How does an antibody grip a surface where prolines and hydrophobic side chains lie beside acidic residues and exposed backbone? The first kind of surface calls for close nonpolar contact, while the second is costly to strip of water unless a polar partner is supplied. That was the problem posed by this site on a cyanobacterial REase AHJR-like domain-containing protein.

The target had this sequence: MTHQENRSPLEHRRLLRLAKEYQEKGFEVILDPSPDDLPPDLAGCSLDLVAVSTDKTIAAEVRSRETLALNGSEDLRHISEKVQMLPGWEFELVITNPRKKSHAHKGQTDD

The starting binder was an antibody Fv: VH: DVQLQESGPSLVKPSQTLSLTCSVTGDISSNSFWSWIRKFPGNRLEYMGYVNYGGNTYYNPSLKSRISITRDTSKNQYYLDLNSVTTEDTATYYCANGNGEYWGQGTLVTVSA VL: DIVLTQSPATLSVTPGNSVSLSCRASQSIAIWLHWYQQKSHESPRLLIKAASLLLSGIPSRFSGSGSGTDFTLSINSVETEDFGMYFCQQYFQQPYTFGGGTKLEIK

Computed backbone of the complex, before any changes:
């Protein structure tokens, strides 16, 4: 089962926007990396995106509030723990919200 | 930017513990891993291990239980202890940040009776 | 451990000519390979990250290519300051390992 088969349309649109945001910052982006593209310590993790720059490498995940409410965040904690053991890698979680004026207030985001 | 500098003894006797300090200055806010690497005579490089900001460590299995990497974040100092050294531990020792962009000058440590 | 084999061990070149240095991995490491330069009495200098990403401040005559098991560092029109040792390093899996190096020297 692929990430796309489990991803909501809201999550998918945010993921594509996140990829574009990273590209605009000068990262090279790998969407839906296969296990063969990742260090073995991450091969058991289903990652949405890897962004690579000369400064750092970012493993990124996109989740809606609805997905977090239904499934919890244990897989994300597991991914974060593994990423913390890889020199030069960082973990980023992006929460998708309905459109908002400020992302900090209502937990709503624009797609 | 970031600057790293190794310090410690240049001569250690066999069976003793080699202890080195990496002092880090500059903007370290984006650097969360600090590594030790050594270069043997004959240009062979060996990755020894790391400590990260959270205190997690990795040690190369070739060094087994002889190695310890620790830190003092209040001083921005990172420490290497290598126990029970032999002449085969003679090398230039470097500290580096996790992505390998910043390296110290290196310090030659000779293990000799 | 993943073995990185660099060839040739020594490469003699006249300044102005172009060269390519090889690094071959004993198993696939995808793109997770660094290239370092080390001149006499200096620490290693990171040139290229992730097989092909040229670091800021590194001259554009340097480039990297490859993935999987075969990697190349290319230097177009070698300059006198380029002479020294070149190492590849995999950061695909611990323990991270280095190649044995290629010495680039004046012909």
């Amino acid at each position: 089962m692929t990430h796309q088969e489990n991803r909501s349309p809201l999550e998918h649109r945010r993921l594509l926007r996140l990829a574009k945001e990273y590209q605009e910052k000068g990262f090279e982006v790998i969407l839906d990396p296969s296990p063969d593209d990742l260090p073995p310590d991450l091969a058991g993790c289903s990652l949405d995106l890897v962004a690579v720059s000369t400064d750092k490498t970012i493993a990124a995940e996109v989740r809606s509030r609805e997905t977090l409410a239904l499934n919890g965040s244990e897989d994300l904690r597991h991914i974060s723990e593994k990423v913390q053991m890889l020199p030069g890698w960082e973990f980023e979680l992006v929460i998708t919200n309905p459109r908002k004026k400020s992302h900090a207030h209502k937990g709503q985001t624009d797609d | 930017d970031v600057q790293l500098q190794e310090s410690g003894p240049s001569l250690v006797k066999p069976s003793q513990t080699l202890s080195l300090t990496c002092s880090v200055t500059g903007d370290i806010s984006s650097n969360s891993f600090w590594s030790w690497i050594r270069k043997f005579p004959g240009n062979r490089l060996e990755y020894m291990g790391y400590v990260n900001y959270g205190g997690n460590t990795y040690y190369n299995p070739s060094l087994k239980s002889r190695i310890s990497i620790t830190r003092d974040t209040s001083k921005n100092q990172y420490y290497l202890d290598l126990n029970s050294v032999t002449t085969e531990d003679t090398a230039t020792y470097y500290c580096a940040n996790g992505n390998g962009e910043y390296w110290g000058q290196g310090t030659l440590v000779t293990v000799s009776a | 451990d993943i073995v990185l084999t660099q060839s040739p061990a020594t490469l003699s070149v006249t300044p102005g000519n172009s060269v390519s240095l090889s690094c071959r991995a004993s198993q696939s490491i995808a793109i997770w390979l660094h290239w370092y330069q080390q001149k006499s009495h200096e620490s290693p200098r990171l040139l290229i990250k992730a097989a092909s990403l040229l670091l800021s401040g590194i001259p554009s005559r340097f480039s990297g290519s490859g993935s999987g098991t075969d990697f190349t560092l290319s230097i177009n029109s070698v300059e006198t300051e380029d002479f020294g040792m070149y190492f590849c390093q995999q950061y695909f899996q611990q323990p991270y390992t280095f190649g044995g190096g290629t010495k680039l020297e004046i012909k």

I number residues sequentially along each chain. Every structure and every change in binding came from computer prediction, with nothing measured at the bench.

In the starting model, the heavy chain covered target Q84 through P87 and reached toward D55. The light chain lay across target D37 to P40 and V52 to T54. Each mutant was built on, and compared with, the best design so far, which I call the template.

Relative to the starting template, heavy-chain F33Y and N99G made the antibody a poorer predicted binder. The tyrosine kept the phenylalanine's contacts with target Q84 through P87 and added backbone hydrogen bonds there. Glycine, however, gave up the asparagine's bond to the target D55 backbone, and light-chain K49 switched its bond from target S53 to T54. The losses may have outweighed the gains, and the template stayed.

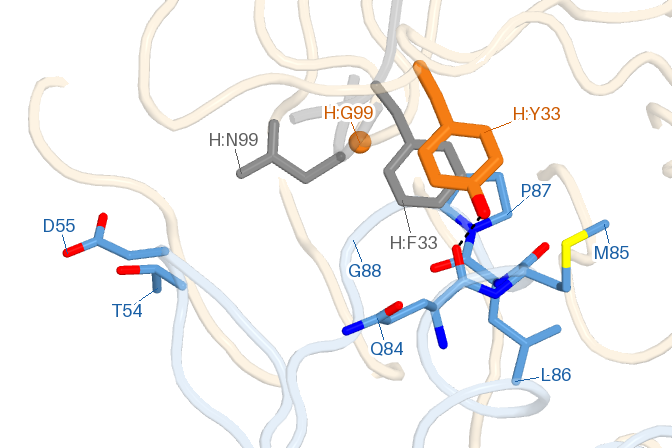
Heavy-chain F33Y and N99G are shown with target D55 and Q84 to P87, with old side chains gray, new ones orange and target residues blue. The close-ups each come from a single predicted structure, whose polar contacts are dashed; the text counts only contacts that most of the models share.

Heavy-chain T57R with light-chain L55Y and F92R was predicted to reduce affinity sharply, and no reliable complex emerged. In the template, heavy-chain T57 had no lasting contact, light-chain L55 touched target T54, and light-chain F92 rested on target P39 and P40. Prolines pair well with aromatic rings, so exchanging that ring for a charge was one plausible cause.

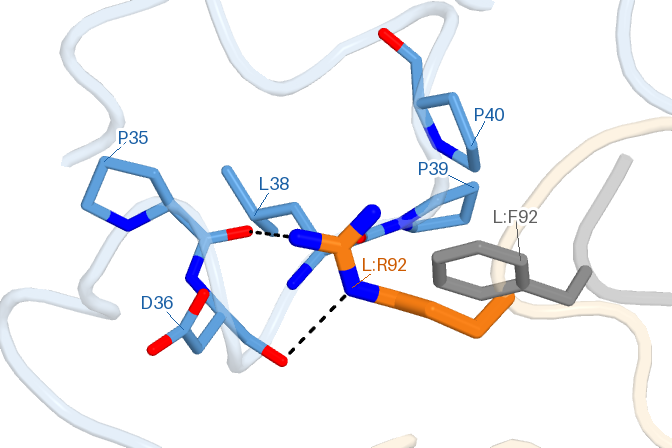
Light-chain F92R is shown near target L38, P39 and P40.

The mutant with heavy-chain N31R and light-chain L55M behaved as an improved binder in the model. The long arginine, in CDR-H1, reached target E90, where asparagine had found no steady partner. Methionine kept the leucine's contact with target T54, and heavy-chain N99 gained a bond to that residue's backbone. A positive charge plausibly suited this acidic neighborhood, though either replacement could have helped. This became the template.

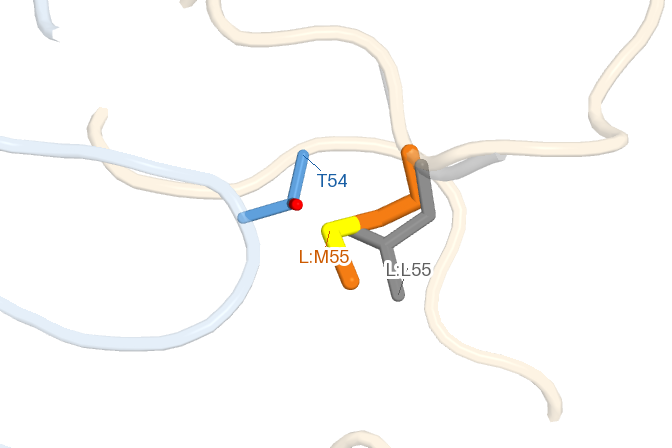
Light-chain L55M is shown beside target T54.

Put simply, heavy-chain F33H and E101L were expected to make the antibody stick less tightly. Histidine bonded to the target Q84 backbone and still touched L86 and P87, but let go of M85. Leucine removed a negative charge near target D55, yet hardly reached it, and heavy-chain N99 lost its bond to target T54. Relieving an apparent repulsion was not enough to carry the pair forward.

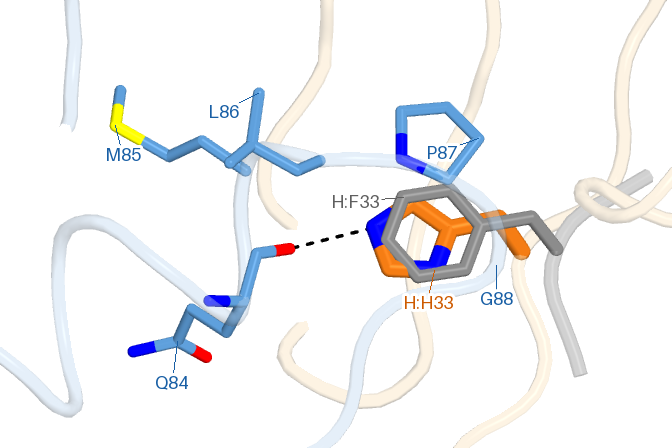
Heavy-chain F33H is shown against target Q84 to G88.

Against the same template, heavy-chain F33L and Y50V gave a poorer predicted binder. Leucine held target M85 and P87 but lost L86. Valine, in CDR-H2, only grazed those two residues and could not supply the tyrosine's hydrogen bond to the M85 backbone. Heavy-chain N52 took over from N56 against target M85, but the smaller side chains probably left this loop poorly covered.

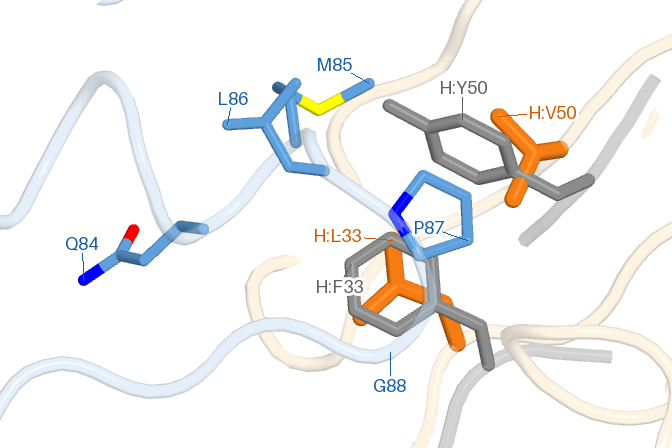
Heavy-chain F33L and Y50V are shown around target M85, L86 and P87.

Light-chain W32R and Q94W together were strongly affinity-reducing in the prediction, leaving no dependable pose. The CDR-L1 tryptophan had bonded to the target D37 backbone while nestling against P39, V52, T57 and W89. A flexible, charged arginine would likely fill that largely nonpolar patch badly, although the added bulk at light-chain 94, previously just brushing target P87, might also have hurt.

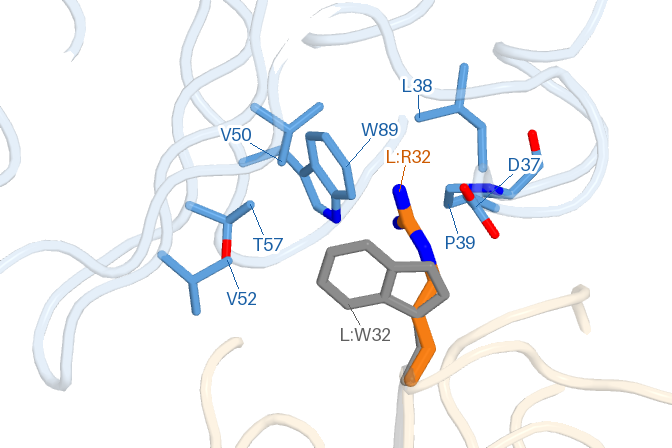
Light-chain W32R, overlaid on the earlier pose, is shown among target D37, P39, V52, T57 and W89.

The mutant carrying heavy-chain F33M and light-chain A50K was modelled as a severely compromised binder, again with no trustworthy arrangement. Methionine removed the ring lying on target M85 to P87, while lysine put a long, charged side chain where alanine had skimmed hydrophobic target V52. Either could have been responsible.

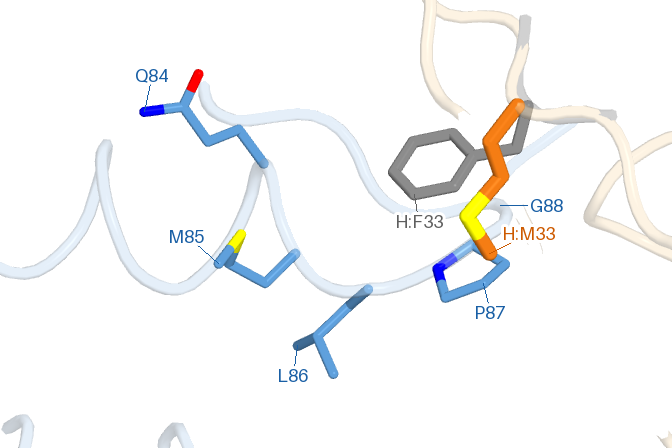
Heavy-chain F33M, overlaid on the earlier pose, is shown beside target Q84 to G88.

Heavy-chain F33L with light-chain F92I was predicted to make the antibody hold on far less tightly, and its position became uncertain. The phenylalanines had covered target M85 to P87 and L38 to P40, respectively. Both replacements remained hydrophobic, which suggested that a flat ring mattered at one or both sites.

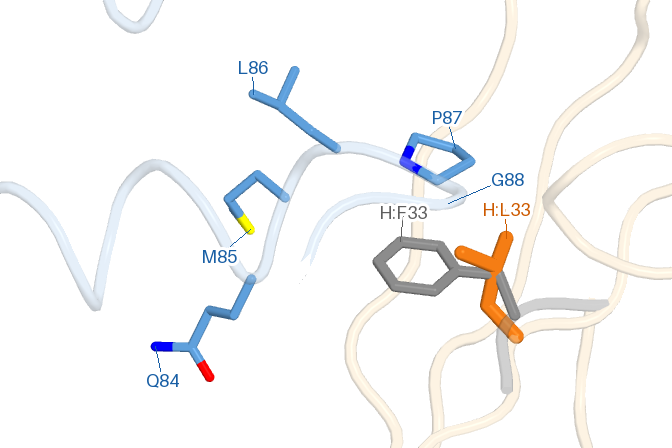
Heavy-chain F33L, overlaid on the earlier pose, is shown with target M85, L86 and P87.

Relative to the template, heavy-chain F33H, Y53D and N99D made a better predicted binder. Histidine again traded contact with target M85 for a bond to the Q84 backbone, keeping L86 and P87. Heavy-chain 53 lost its faint touch on target Q84, and heavy-chain 99 exchanged its bonds to target T54 and D55 for contact with G88. Heavy-chain R31 also left target E90. These contacts did not readily explain the gain, and histidine had already appeared in a losing pair. All three replacements entered the template.

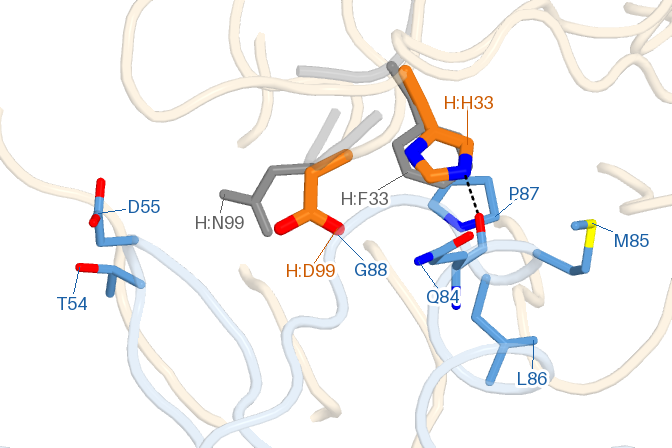
Heavy-chain F33H and N99D are shown with target T54, D55 and Q84 to G88.

Heavy-chain G98D with light-chain Y91F was computed to enhance affinity. The CDR-H3 aspartate only brushed target P87 and G88, much as glycine had brushed P87, while neighboring D99 eased away from target G88. Neither ring at light-chain 91 made steady contact. An indirect effect on loop shape was possible, but the contacts gave no answer. Both replacements were carried forward.

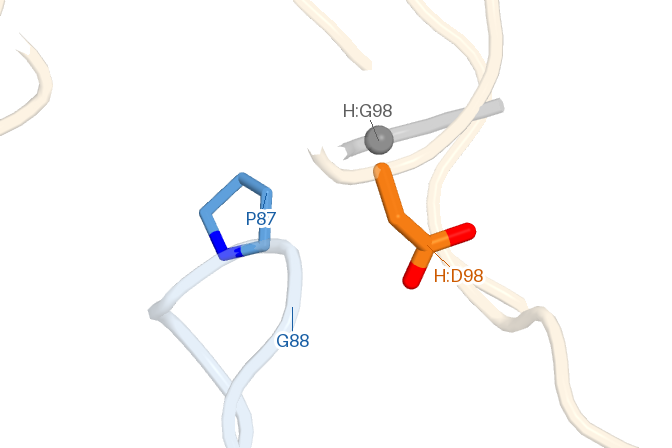
Heavy-chain G98D is shown near target P87 and G88.

The mutant with heavy-chain Y50D and light-chain A30D behaved, in prediction, as a badly compromised binder without a credible pose. Aspartate removed the tyrosine that had bonded to the target M85 backbone and leaned on P87. The other aspartate took the place of an alanine touching target D37, where like charges would probably repel.

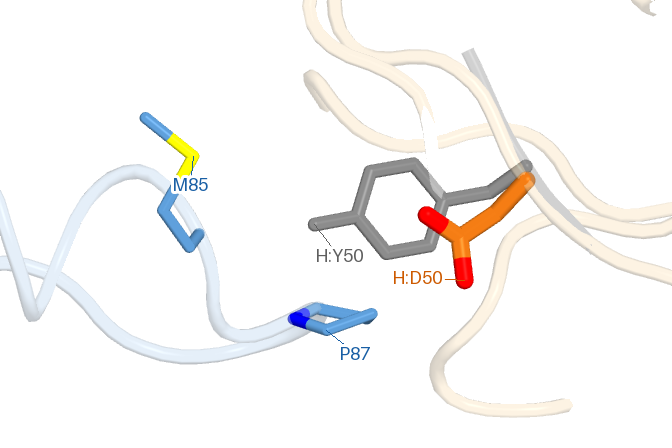
Heavy-chain Y50D, overlaid on the earlier pose, is shown with target M85 and P87.

Heavy-chain H33F and light-chain M55Q were expected to loosen the antibody's grip greatly. Restoring phenylalanine recovered target M85 but forfeited histidine's bond to the Q84 backbone, and heavy-chain N52 lost its bond there too. Glutamine still touched target T54, though with a more polar side chain. The bonds to Q84 may have mattered in this template, but the glutamine could not be cleared of blame.

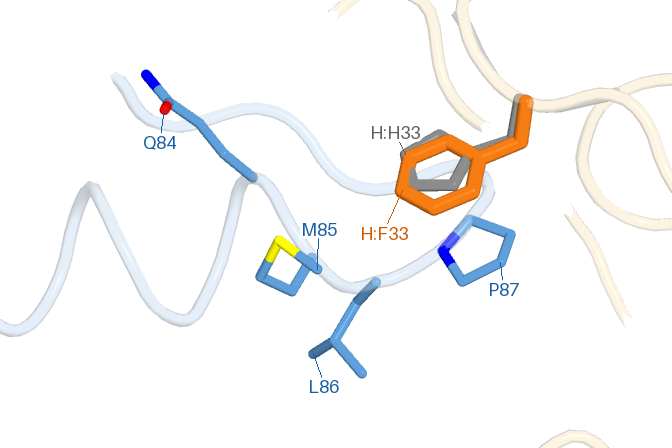
Heavy-chain H33F is shown against target Q84 to P87.

Compared with the template, heavy-chain S29I and D99N with light-chain Y96W made a far poorer predicted binder. Heavy-chain 29 stayed out of steady contact. The restored asparagine drifted toward target T54 and D55 without regaining its bonds, while heavy-chain D98 settled onto target P87 and G88. Tryptophan touched target P87 as tyrosine had. Nothing here clearly accounted for so large a drop.

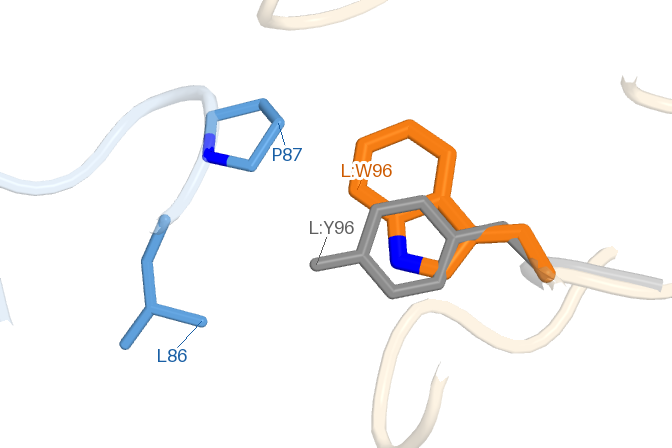
Light-chain Y96W is shown beside target L86 and P87.

Light-chain A30H and W32H amounted to a large predicted loss of affinity, with no convincing complex. One histidine added bulk beside target D37. The other offered a smaller, more polar ring where tryptophan had spanned target P39, V52, T57 and W89. As with arginine, I suspected lost coverage, though again a second replacement clouded the reading.

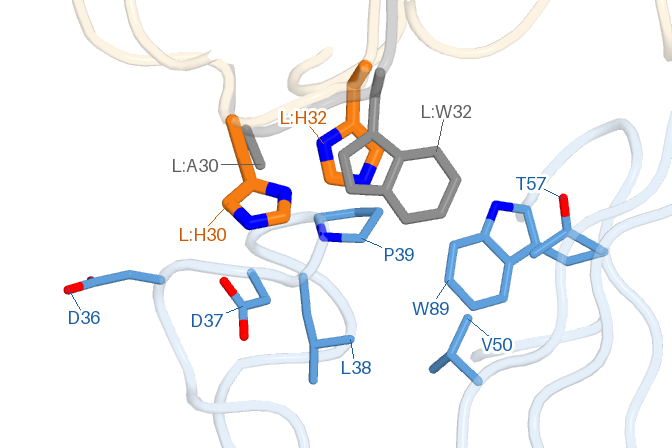
Light-chain W32H and A30H, overlaid on the earlier pose, are shown with target D37, P39, T57 and W89.

The mutant bearing heavy-chain H33Y and light-chain K49R was modelled as a heavily compromised binder. Tyrosine bonded to the backbone of target M85 as well as Q84. The framework arginine kept lysine's bond to target S53 and added others to K56, T57 and G88. Meanwhile, heavy-chain R31 lost the salt bridge to target D55 that it made in this template. That loss may have contributed, and extra hydrogen bonds evidently guaranteed nothing.

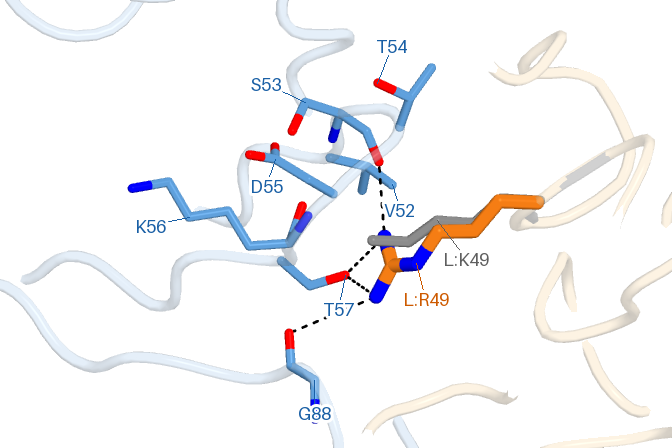
Light-chain K49R is shown among target S53, T54, K56, T57 and G88.

The best design therefore combined heavy-chain N31R, F33H, Y53D, G98D and N99D with light-chain L55M and Y91F. It was predicted to bind far better than the start, through a confidently modelled interface.

Its sequence was: VH: DVQLQESGPSLVKPSQTLSLTCSVTGDISSRSHWSWIRKFPGNRLEYMGYVNDGGNTYYNPSLKSRISITRDTSKNQYYLDLNSVTTEDTATYYCANDDGEYWGQGTLVTVSA VL: DIVLTQSPATLSVTPGNSVSLSCRASQSIAIWLHWYQQKSHESPRLLIKAASLLMSGIPSRFSGSGSGTDFTLSINSVETEDFGMYFCQQFFQQPYTFGGGTKLEIK

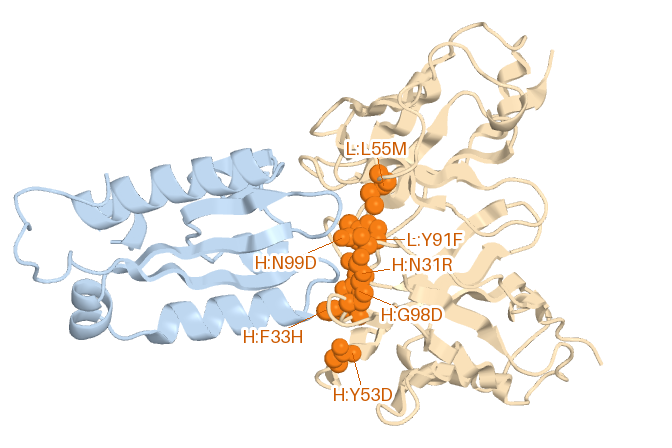
The whole final complex is shown with the target pale blue, the binder pale orange and side chains that differ from the start as orange spheres.

So what did this target want? With the caveat that replacements always came in groups, the predictions favored rings over its prolines: light-chain W32 across the patch around target P39, light-chain F92 on target L38 to P40, and heavy-chain H33 and Y50 with light-chain Y96 around target P87. They favored polar partners for exposed backbone, with heavy-chain H33 and N52 at target Q84, heavy-chain Y50 at target M85, and light-chain K49 at target S53. They also favored heavy-chain R31 near acidic target D55, light-chain M55 against target T54, and a small light-chain A30 beside target D37. The heavy-chain aspartates at 53, 98 and 99 were worth keeping, though their roles remained unexplained. The predictions argued against swapping the central rings for aliphatic or charged side chains, crowding or adding acid beside target D37, and collecting hydrogen bonds for their own sake.